Designing a minibinder against a phosphoesterase

The site on this phosphoesterase poses a problem of mixed chemistry. Its loops and short helices place hydrophobic side chains beside amides, charged groups and exposed backbone, so a binder must cover greasy surface without stranding polar atoms that would otherwise bond to water.

Target sequence: MKLMFASDIHGSLPATERVLERFAQSGARWLVILGDVLNHGPRNALPEGYAPAQVAERLNAVATQIIAVRGNCDSEVDQMLLHFPITAPWQQILTQERRLFLTHGHLFGPTNLPALHTGDVLVYGHTHLPVAQQQEGLYHFNPGSVSIPKGGYAASYGILDDNVLSVIALNDQSIIAQVAINS

Starting binder sequence: MDDLADFLLEAVKNGKDKKIIKKFIKLIKNFSKKSKEEILKAFEEVYEELKDINPELAEEIFDKLKKISKNMKEEDKFLFLYYAAMDFAELL

Modelled complex:
Amino acid sequence: MKLMFASDIHGSLPATERVLERFAQSGARWLVILGDVLNHGPRNALPEGYAPAQVAERLNAVATQIIAVRGNCDSEVDQMLLHFPITAPWQQILTQERRLFLTHGHLFGPTNLPALHTGDVLVYGHTHLPVAQQQEGLYHFNPGSVSIPKGGYAASYGILDDNVLSVIALNDQSIIAQVAINS
Amino acid sequence: MDDLADFLLEAVKNGKDKKIIKKFIKLIKNFSKKSKEEILKAFEEVYEELKDINPELAEEIFDKLKKISKNMKEEDKFLFLYYAAMDFAELL
């Protein structure tokens, strides 16, 4: 199973175009968006090329391939603009082996875990900081921000491929963080 | 946007402007149900009301909003203004 992850887009059109280019090249069938899609956010600088209506139009072109969760900056107007559901506070992808629990990070997250089994994956965003690690029997995965990276990291996205979770730099496709999932 | 958030927070802290800024936020809250022309007119009306109470702050806030949005396409400009109002309401 191959999935691509993008988070904390905050209305950047150049970042969105780069994400969609990587998605088309990846061979992944599904793009998981972890929220904060259109609104720049009250504590962020305005991202380069801020164009939220155009971002919505671009994402809507692949809406049937998108699985998303609501971020703290997403609202009802975002749902009116986006053709894929964006209002769910969390979602789950279930395989035969494990749960991928998808959340933005402001409700559930590393410091407020839902009930998960050993070997499950917590997938979150919100912090704009890439994470790919195993901790206390769980896998923690944050693809970073595609537009407003923090912590000195490059803008990044995530890939799950062949049971490996990777955070990948958008600009040069170098690996920022990686963890193998054991079955 | 740090500069814009700081301006909006200062406007709230100055009790004279708080009612007008909350009216601004309420006018924008349902912009998806209004035409672009109606939203622009509502912004202008709030600007004129704030200008009567605190002309220096009104000019500074709306000049910042205009400068930031100057080169945006019209639809992006409306969403920017809507999100700025929503962000301001969150800071209250």

All structures and changes in binding described here come from a computer model that rates predicted interfaces, and none is measured. The binder initially docks mainly through its fifth helix, using Asp76, Leu79, Phe80, Tyr82, Tyr83 and Asp87. Every mutation is in the binder, and each trial is compared with the working design, the best one so far.

What does p.Glu75Ala/p.Leu79Gln/p.Asp87Ala do to the starting design? In the fifth helix, Glu75 grazes target Ala53, Leu79 rests against target Pro52, Ala53 and Leu81, and Asp87 hydrogen-bonds to target Asn39 beside Pro42. The variant is inferior by the score and cannot be docked reliably. Putting an amide on a hydrophobic patch and removing a hydrogen-bonding group could both contribute.

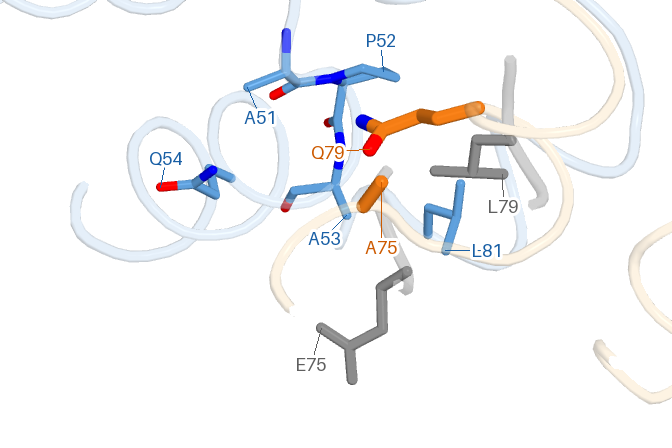
Binder p.Leu79Gln/p.Glu75Ala is overlaid on the earlier pose near target Pro52, Ala53, Gln54 and Leu81, with old side chains gray, new ones orange and target residues blue. In every panel, a dashed line is a polar contact in that particular model; the description keeps to bonds found in a majority of the models.

How does p.Asp76Trp/p.Glu90Asp fare? Asp76 lies against target Ala51 and Pro52 and hydrogen-bonds to Gln54 and the Ala53 backbone, while Glu90, farther along the helix, has no lasting contact. The pair is predicted to destabilize the complex, and the pose becomes uncertain. Tryptophan is the likelier culprit, being bulky and unable to accept hydrogen bonds as aspartate does.

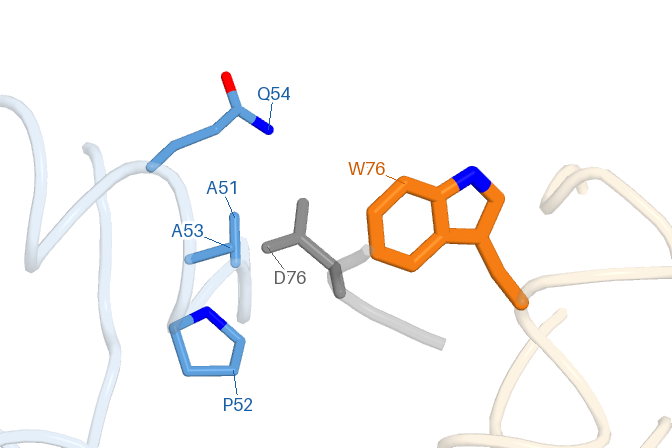
Binder p.Asp76Trp is overlaid on the earlier pose beside target Ala51, Pro52, Ala53 and Gln54.

What comes of p.Ser32Asn/p.Asp76Lys/p.Tyr83Gln? Ser32, in a loop, brushes target Val77, and Asp76 bonds to target Ala53 and Gln54. Tyr83 nestles among target Leu38, Asn39, Pro52 and Asp78, hydrogen-bonding to the last. By the score this trial is inferior, with no dependable placement. Charge reversal at 76 or loss of the ring at 83 might explain it.

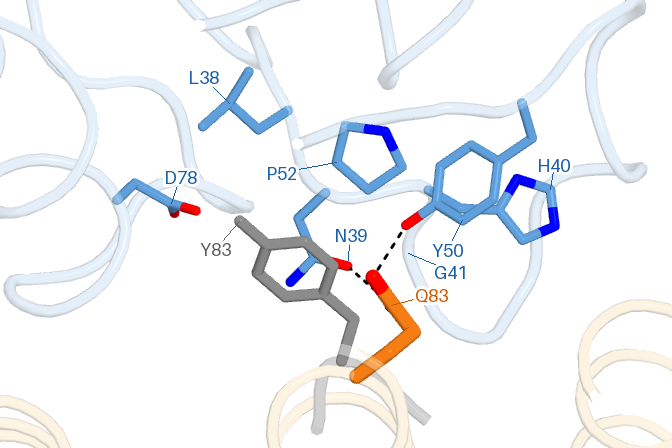
Binder p.Tyr83Gln is shown with target Leu38, Asn39, Pro52 and Asp78.

What effect does p.Ile68Val have? Ile68, in the fourth helix, only skims target Leu46. The variant is about level by the score, although its pose is uncertain, and it is not adopted. A methyl group at the rim probably contributes little.

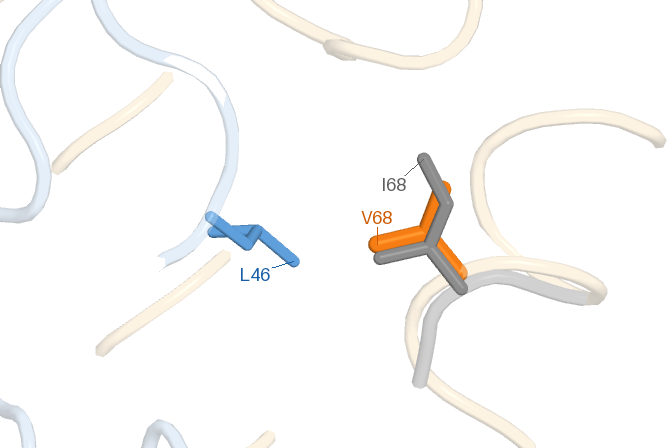
Binder p.Ile68Val is shown near target Leu46.

What happens with p.Leu79Lys? Leu79 covers the patch formed by target Pro52, Ala53 and Leu81. This mutation alone is predicted to destabilize the complex, and no trustworthy pose emerges. Leucine's branched hydrocarbon probably suits a surface that offers lysine's charge no partner. The starting design remains the working design.

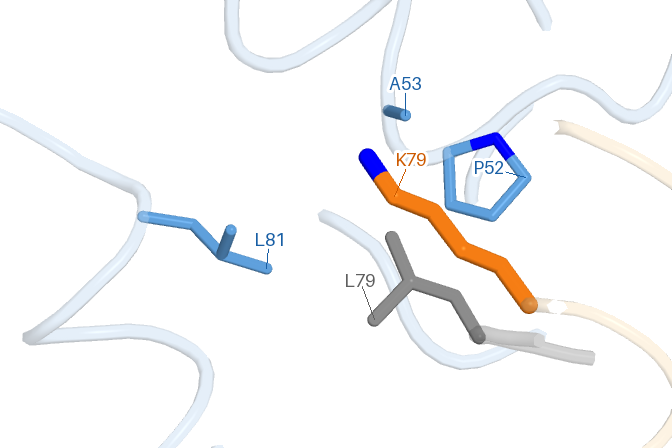
Binder p.Leu79Lys is overlaid on the earlier pose against target Pro52, Ala53 and Leu81.

Where does p.Asp76Asn/p.Phe80Leu lead? Asp76 bonds to target Gln54 and the Ala53 backbone, and Phe80, one turn along, leans on target His40, Leu46 and Tyr50. The result is superior by the score and becomes the working design. Asn76 retains aspartate's contacts, whereas Leu80 only lightly meets phenylalanine's partners. Binder Glu75 now packs against target Ala53 and bonds to Gln54, which binder Lys73 leaves, and binder Asp3 bonds to the target's Arg43 backbone. A neutral amide may be easier to bury, or the smaller leucine may let the helix settle; the trial cannot separate these.

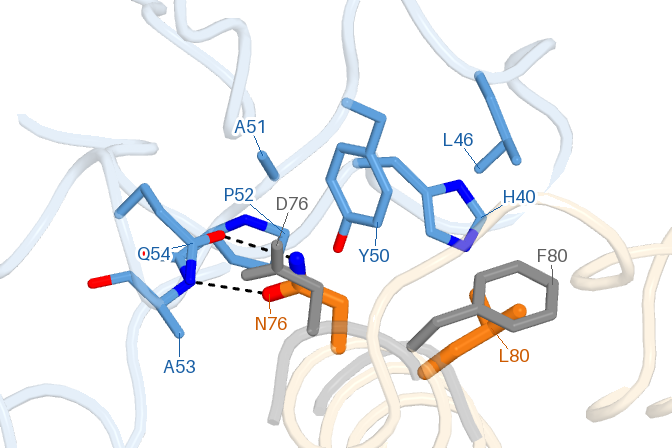
Binder p.Asp76Asn/p.Phe80Leu is shown with target His40, Leu46, Tyr50, Ala53 and Gln54.

How does the complex respond to p.Glu75Phe/p.Tyr83Val? Glu75 meets target Ala53 and bonds to Gln54, while Tyr83 bonds to target Asp78 amid Leu38, Asn39, Pro52 and Val77. A large destabilization is predicted, with no reliable pose. Neither new side chain can form those hydrogen bonds, and valine presumably leaves much of the ring's space empty.

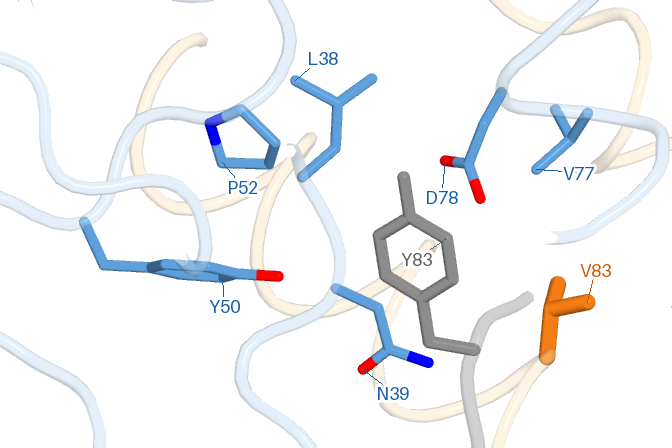
Binder p.Tyr83Val is overlaid on the earlier pose among target Leu38, Asn39, Pro52, Val77 and Asp78.

What does p.Asn76Leu change? Asn76 packs against target Ala51 and Pro52 and bonds to Gln54 and the Ala53 backbone. The variant is far inferior by the score, and its docking is unresolved. Because leucine is similar in size but nonpolar, this lone mutation suggests that the hydrogen bonds matter more than simply filling the space.

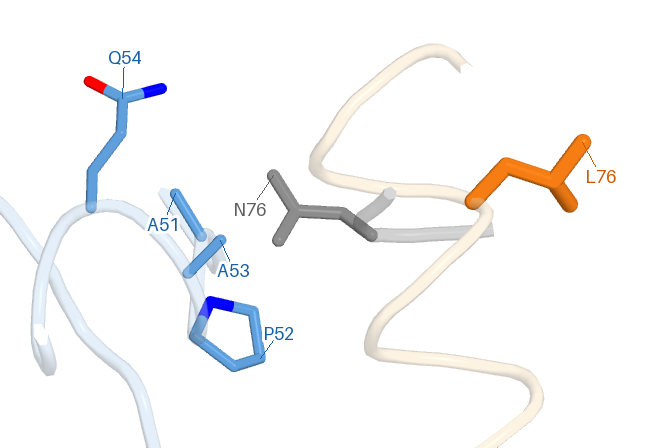
Binder p.Asn76Leu is shown beside target Ala51, Pro52, Ala53 and Gln54.

What follows from p.Ser32Asp/p.Glu75Gln/p.Leu80Val? Ser32 grazes target Val77 and Met80, Glu75 bonds to target Gln54, and Leu80 lightly meets target His40, Leu46 and Tyr50. Together the mutations are predicted to destabilize the complex greatly, leaving the pose in doubt. Aspartate brings charge near hydrophobic surface, glutamine alters a bonding partner, and valine is short and less comfortable in helices. Any of these could be responsible.

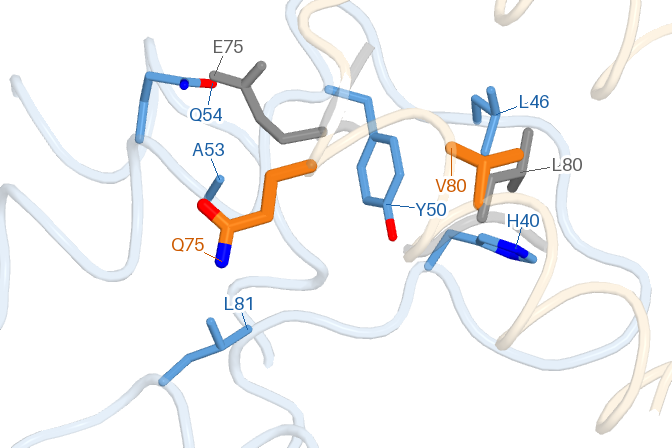
Binder p.Glu75Gln/p.Leu80Val is shown with target His40, Leu46, Tyr50, Ala53 and Gln54.

How does p.Leu79Met/p.Tyr83Arg compare? Leu79 covers target Pro52, Ala53 and Leu81, and Tyr83 packs by target Leu38 and Pro52 while bonding to Asp78. The score rates the variant far inferior, and no firm placement is found. Arginine could in principle pair with Asp78 and methionine remains hydrophobic, so the flexible replacements may simply lack the needed shapes.

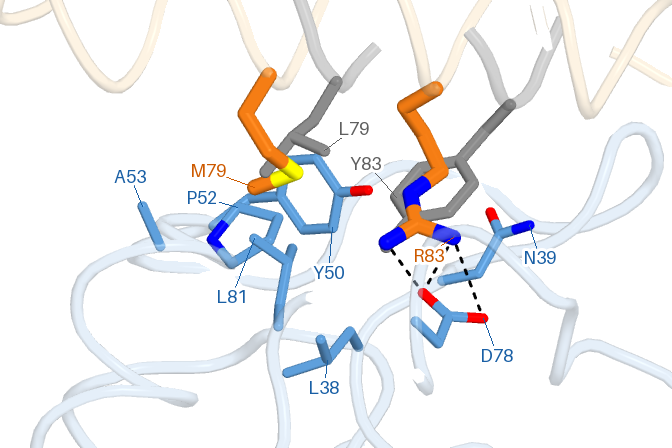
Binder p.Tyr83Arg/p.Leu79Met is shown with target Leu38, Pro52, Ala53, Asp78 and Leu81.

What about p.Asn30Gly/p.Tyr83His/p.Met86Glu? Asn30, in the second helix, has no persistent target contact, Tyr83 reaches target Asp78, and Met86, a turn beyond it, skims target Ser75. Strong destabilization is predicted, without a dependable pose. Histidine may be too short to replace tyrosine, though glycine could also loosen its helix and glutamate adds charge at the interface.

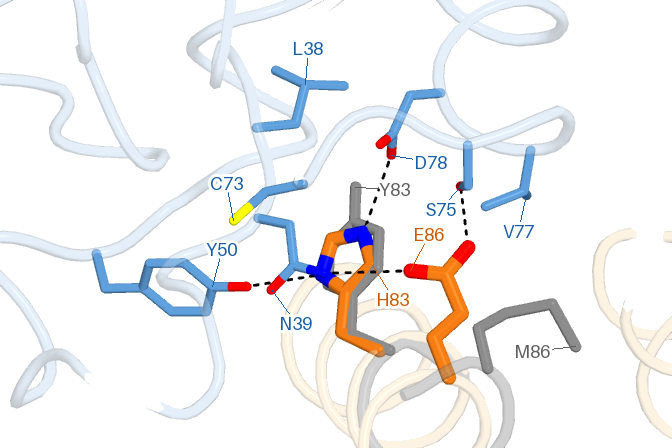
Binder p.Tyr83His/p.Met86Glu is shown with target Leu38, Asn39, Ser75, Val77 and Asp78.

What results from p.Lys22Glu/p.Ser32Thr/p.Lys33Phe? Lys22, in the second helix, makes no regular target contact. In the following loop, Ser32 brushes target Val77 and Met80, and Lys33 brushes that same methionine. This variant is far superior by the score and takes over as the working design. Thr32 packs against target Met80 and Phe33 against target Val77 and Leu81, while Glu22 stays clear of the interface. Binder Met86 also settles against target Ser75 and Val77. Better coverage of this hydrophobic helix face is the likely reason, though no single mutation can take the credit.

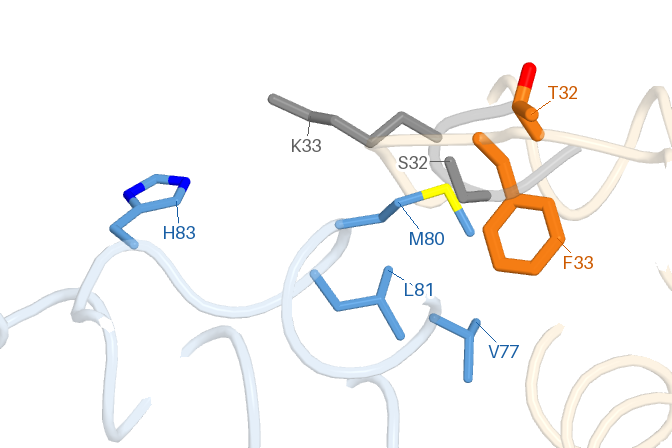
Binder p.Lys33Phe/p.Ser32Thr is shown against target Val77, Met80 and Leu81.

What difference does p.Asp87Asn make? Asp87 bonds to target Asn39 and rests on Pro42. The mutation is predicted to stabilize the complex and joins the working design. Asn87 keeps both contacts and adds target Gly41, while binder Leu91 gains target Arg43 and binder Met86 loses target Val77. The amide probably preserves the hydrogen bond while paying less than a carboxylate to shed water.

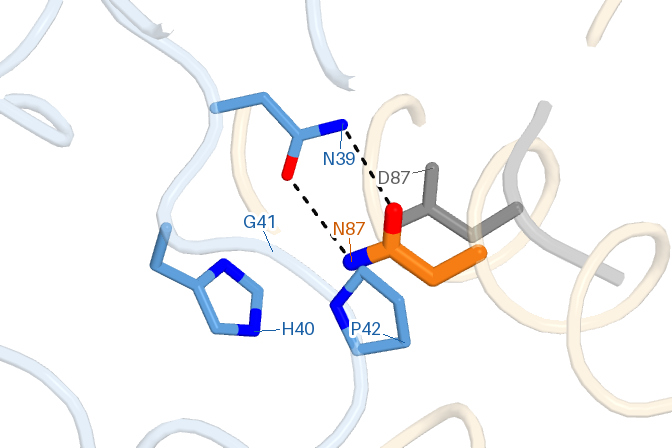
Binder p.Asp87Asn is shown beside target Asn39, His40, Gly41 and Pro42.

How does p.Phe7Tyr/p.Glu75Lys/p.Tyr83His turn out? Phe7, in the first helix, has no sustained target contact, whereas Glu75 and Tyr83 bond to target Gln54 and Asp78, respectively. The combination is far inferior by the score and cannot be placed with confidence. Histidine again may fall short of tyrosine's reach, but the charge reversal at 75 or the new hydroxyl at 7 could share the blame.

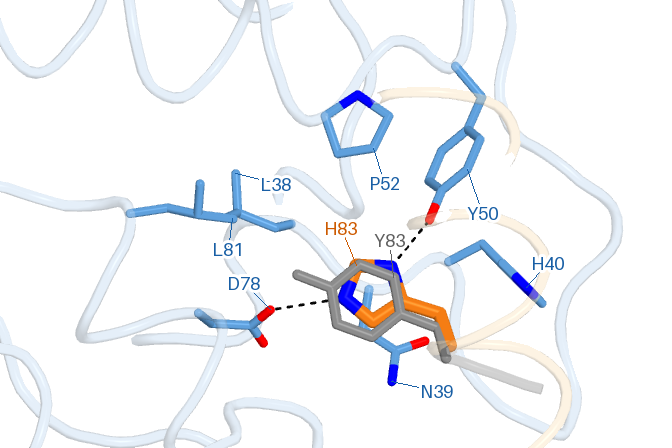
Binder p.Tyr83His is shown among target Leu38, Asn39, Pro52 and Asp78.

What does p.Leu9Ile bring? Leu9, in the first helix, has no consistent contact with the target. The variant is inferior by the score and is set aside. Ile9 also stays off the interface, while binder Asp2 gains hydrogen bonds to target His40 and the Asn44 backbone. These contacts do not explain the outcome.

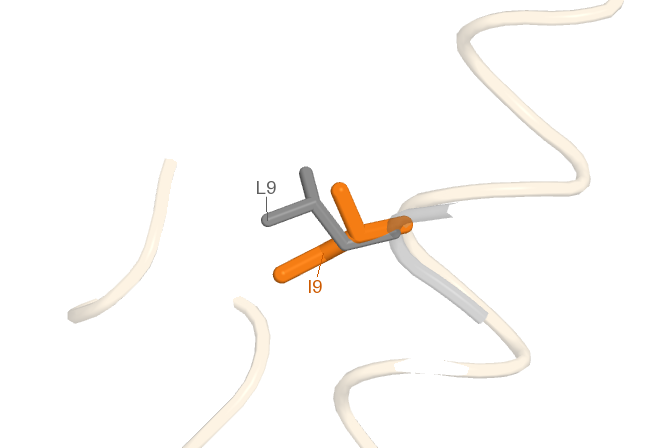
Binder p.Leu9Ile is shown with no target residue close enough to draw.

The best design overall carries p.Lys22Glu/p.Ser32Thr/p.Lys33Phe/p.Asp76Asn/p.Phe80Leu/p.Asp87Asn. It is far superior to the start by the score, and its interface is predicted with confidence.

Final binder sequence: MDDLADFLLEAVKNGKDKKIIEKFIKLIKNFTFKSKEEILKAFEEVYEELKDINPELAEEIFDKLKKISKNMKEENKFLLLYYAAMNFAELL

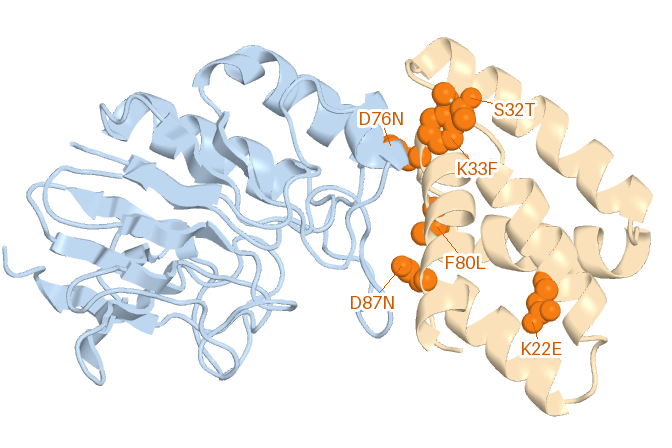
The whole final complex shows the target in pale blue and the binder in pale orange, with side chains that differ from the start as orange spheres.

For this target, the predictions favor a helix that combines hydrophobic packing with well-placed hydrogen bonds. Binder position 76 needs a small polar side chain for target Gln54 and the Ala53 backbone, and position 87 prefers asparagine to aspartate against target Asn39. Leucine suits position 79, over target Pro52, Ala53 and Leu81, and serves at 80, by target Leu46 and Tyr50. Binder Tyr83, bonded to target Asp78, and binder Glu75, bonded to target Gln54, look worth keeping, although neither is mutated alone. Beside the helix, binder Thr32 and Phe33 appear to help by covering target Val77, Met80 and Leu81. The predictions argue against nonpolar or bulky side chains at 76, charge at 79, and replacements at 83 that give up tyrosine's ring and hydroxyl.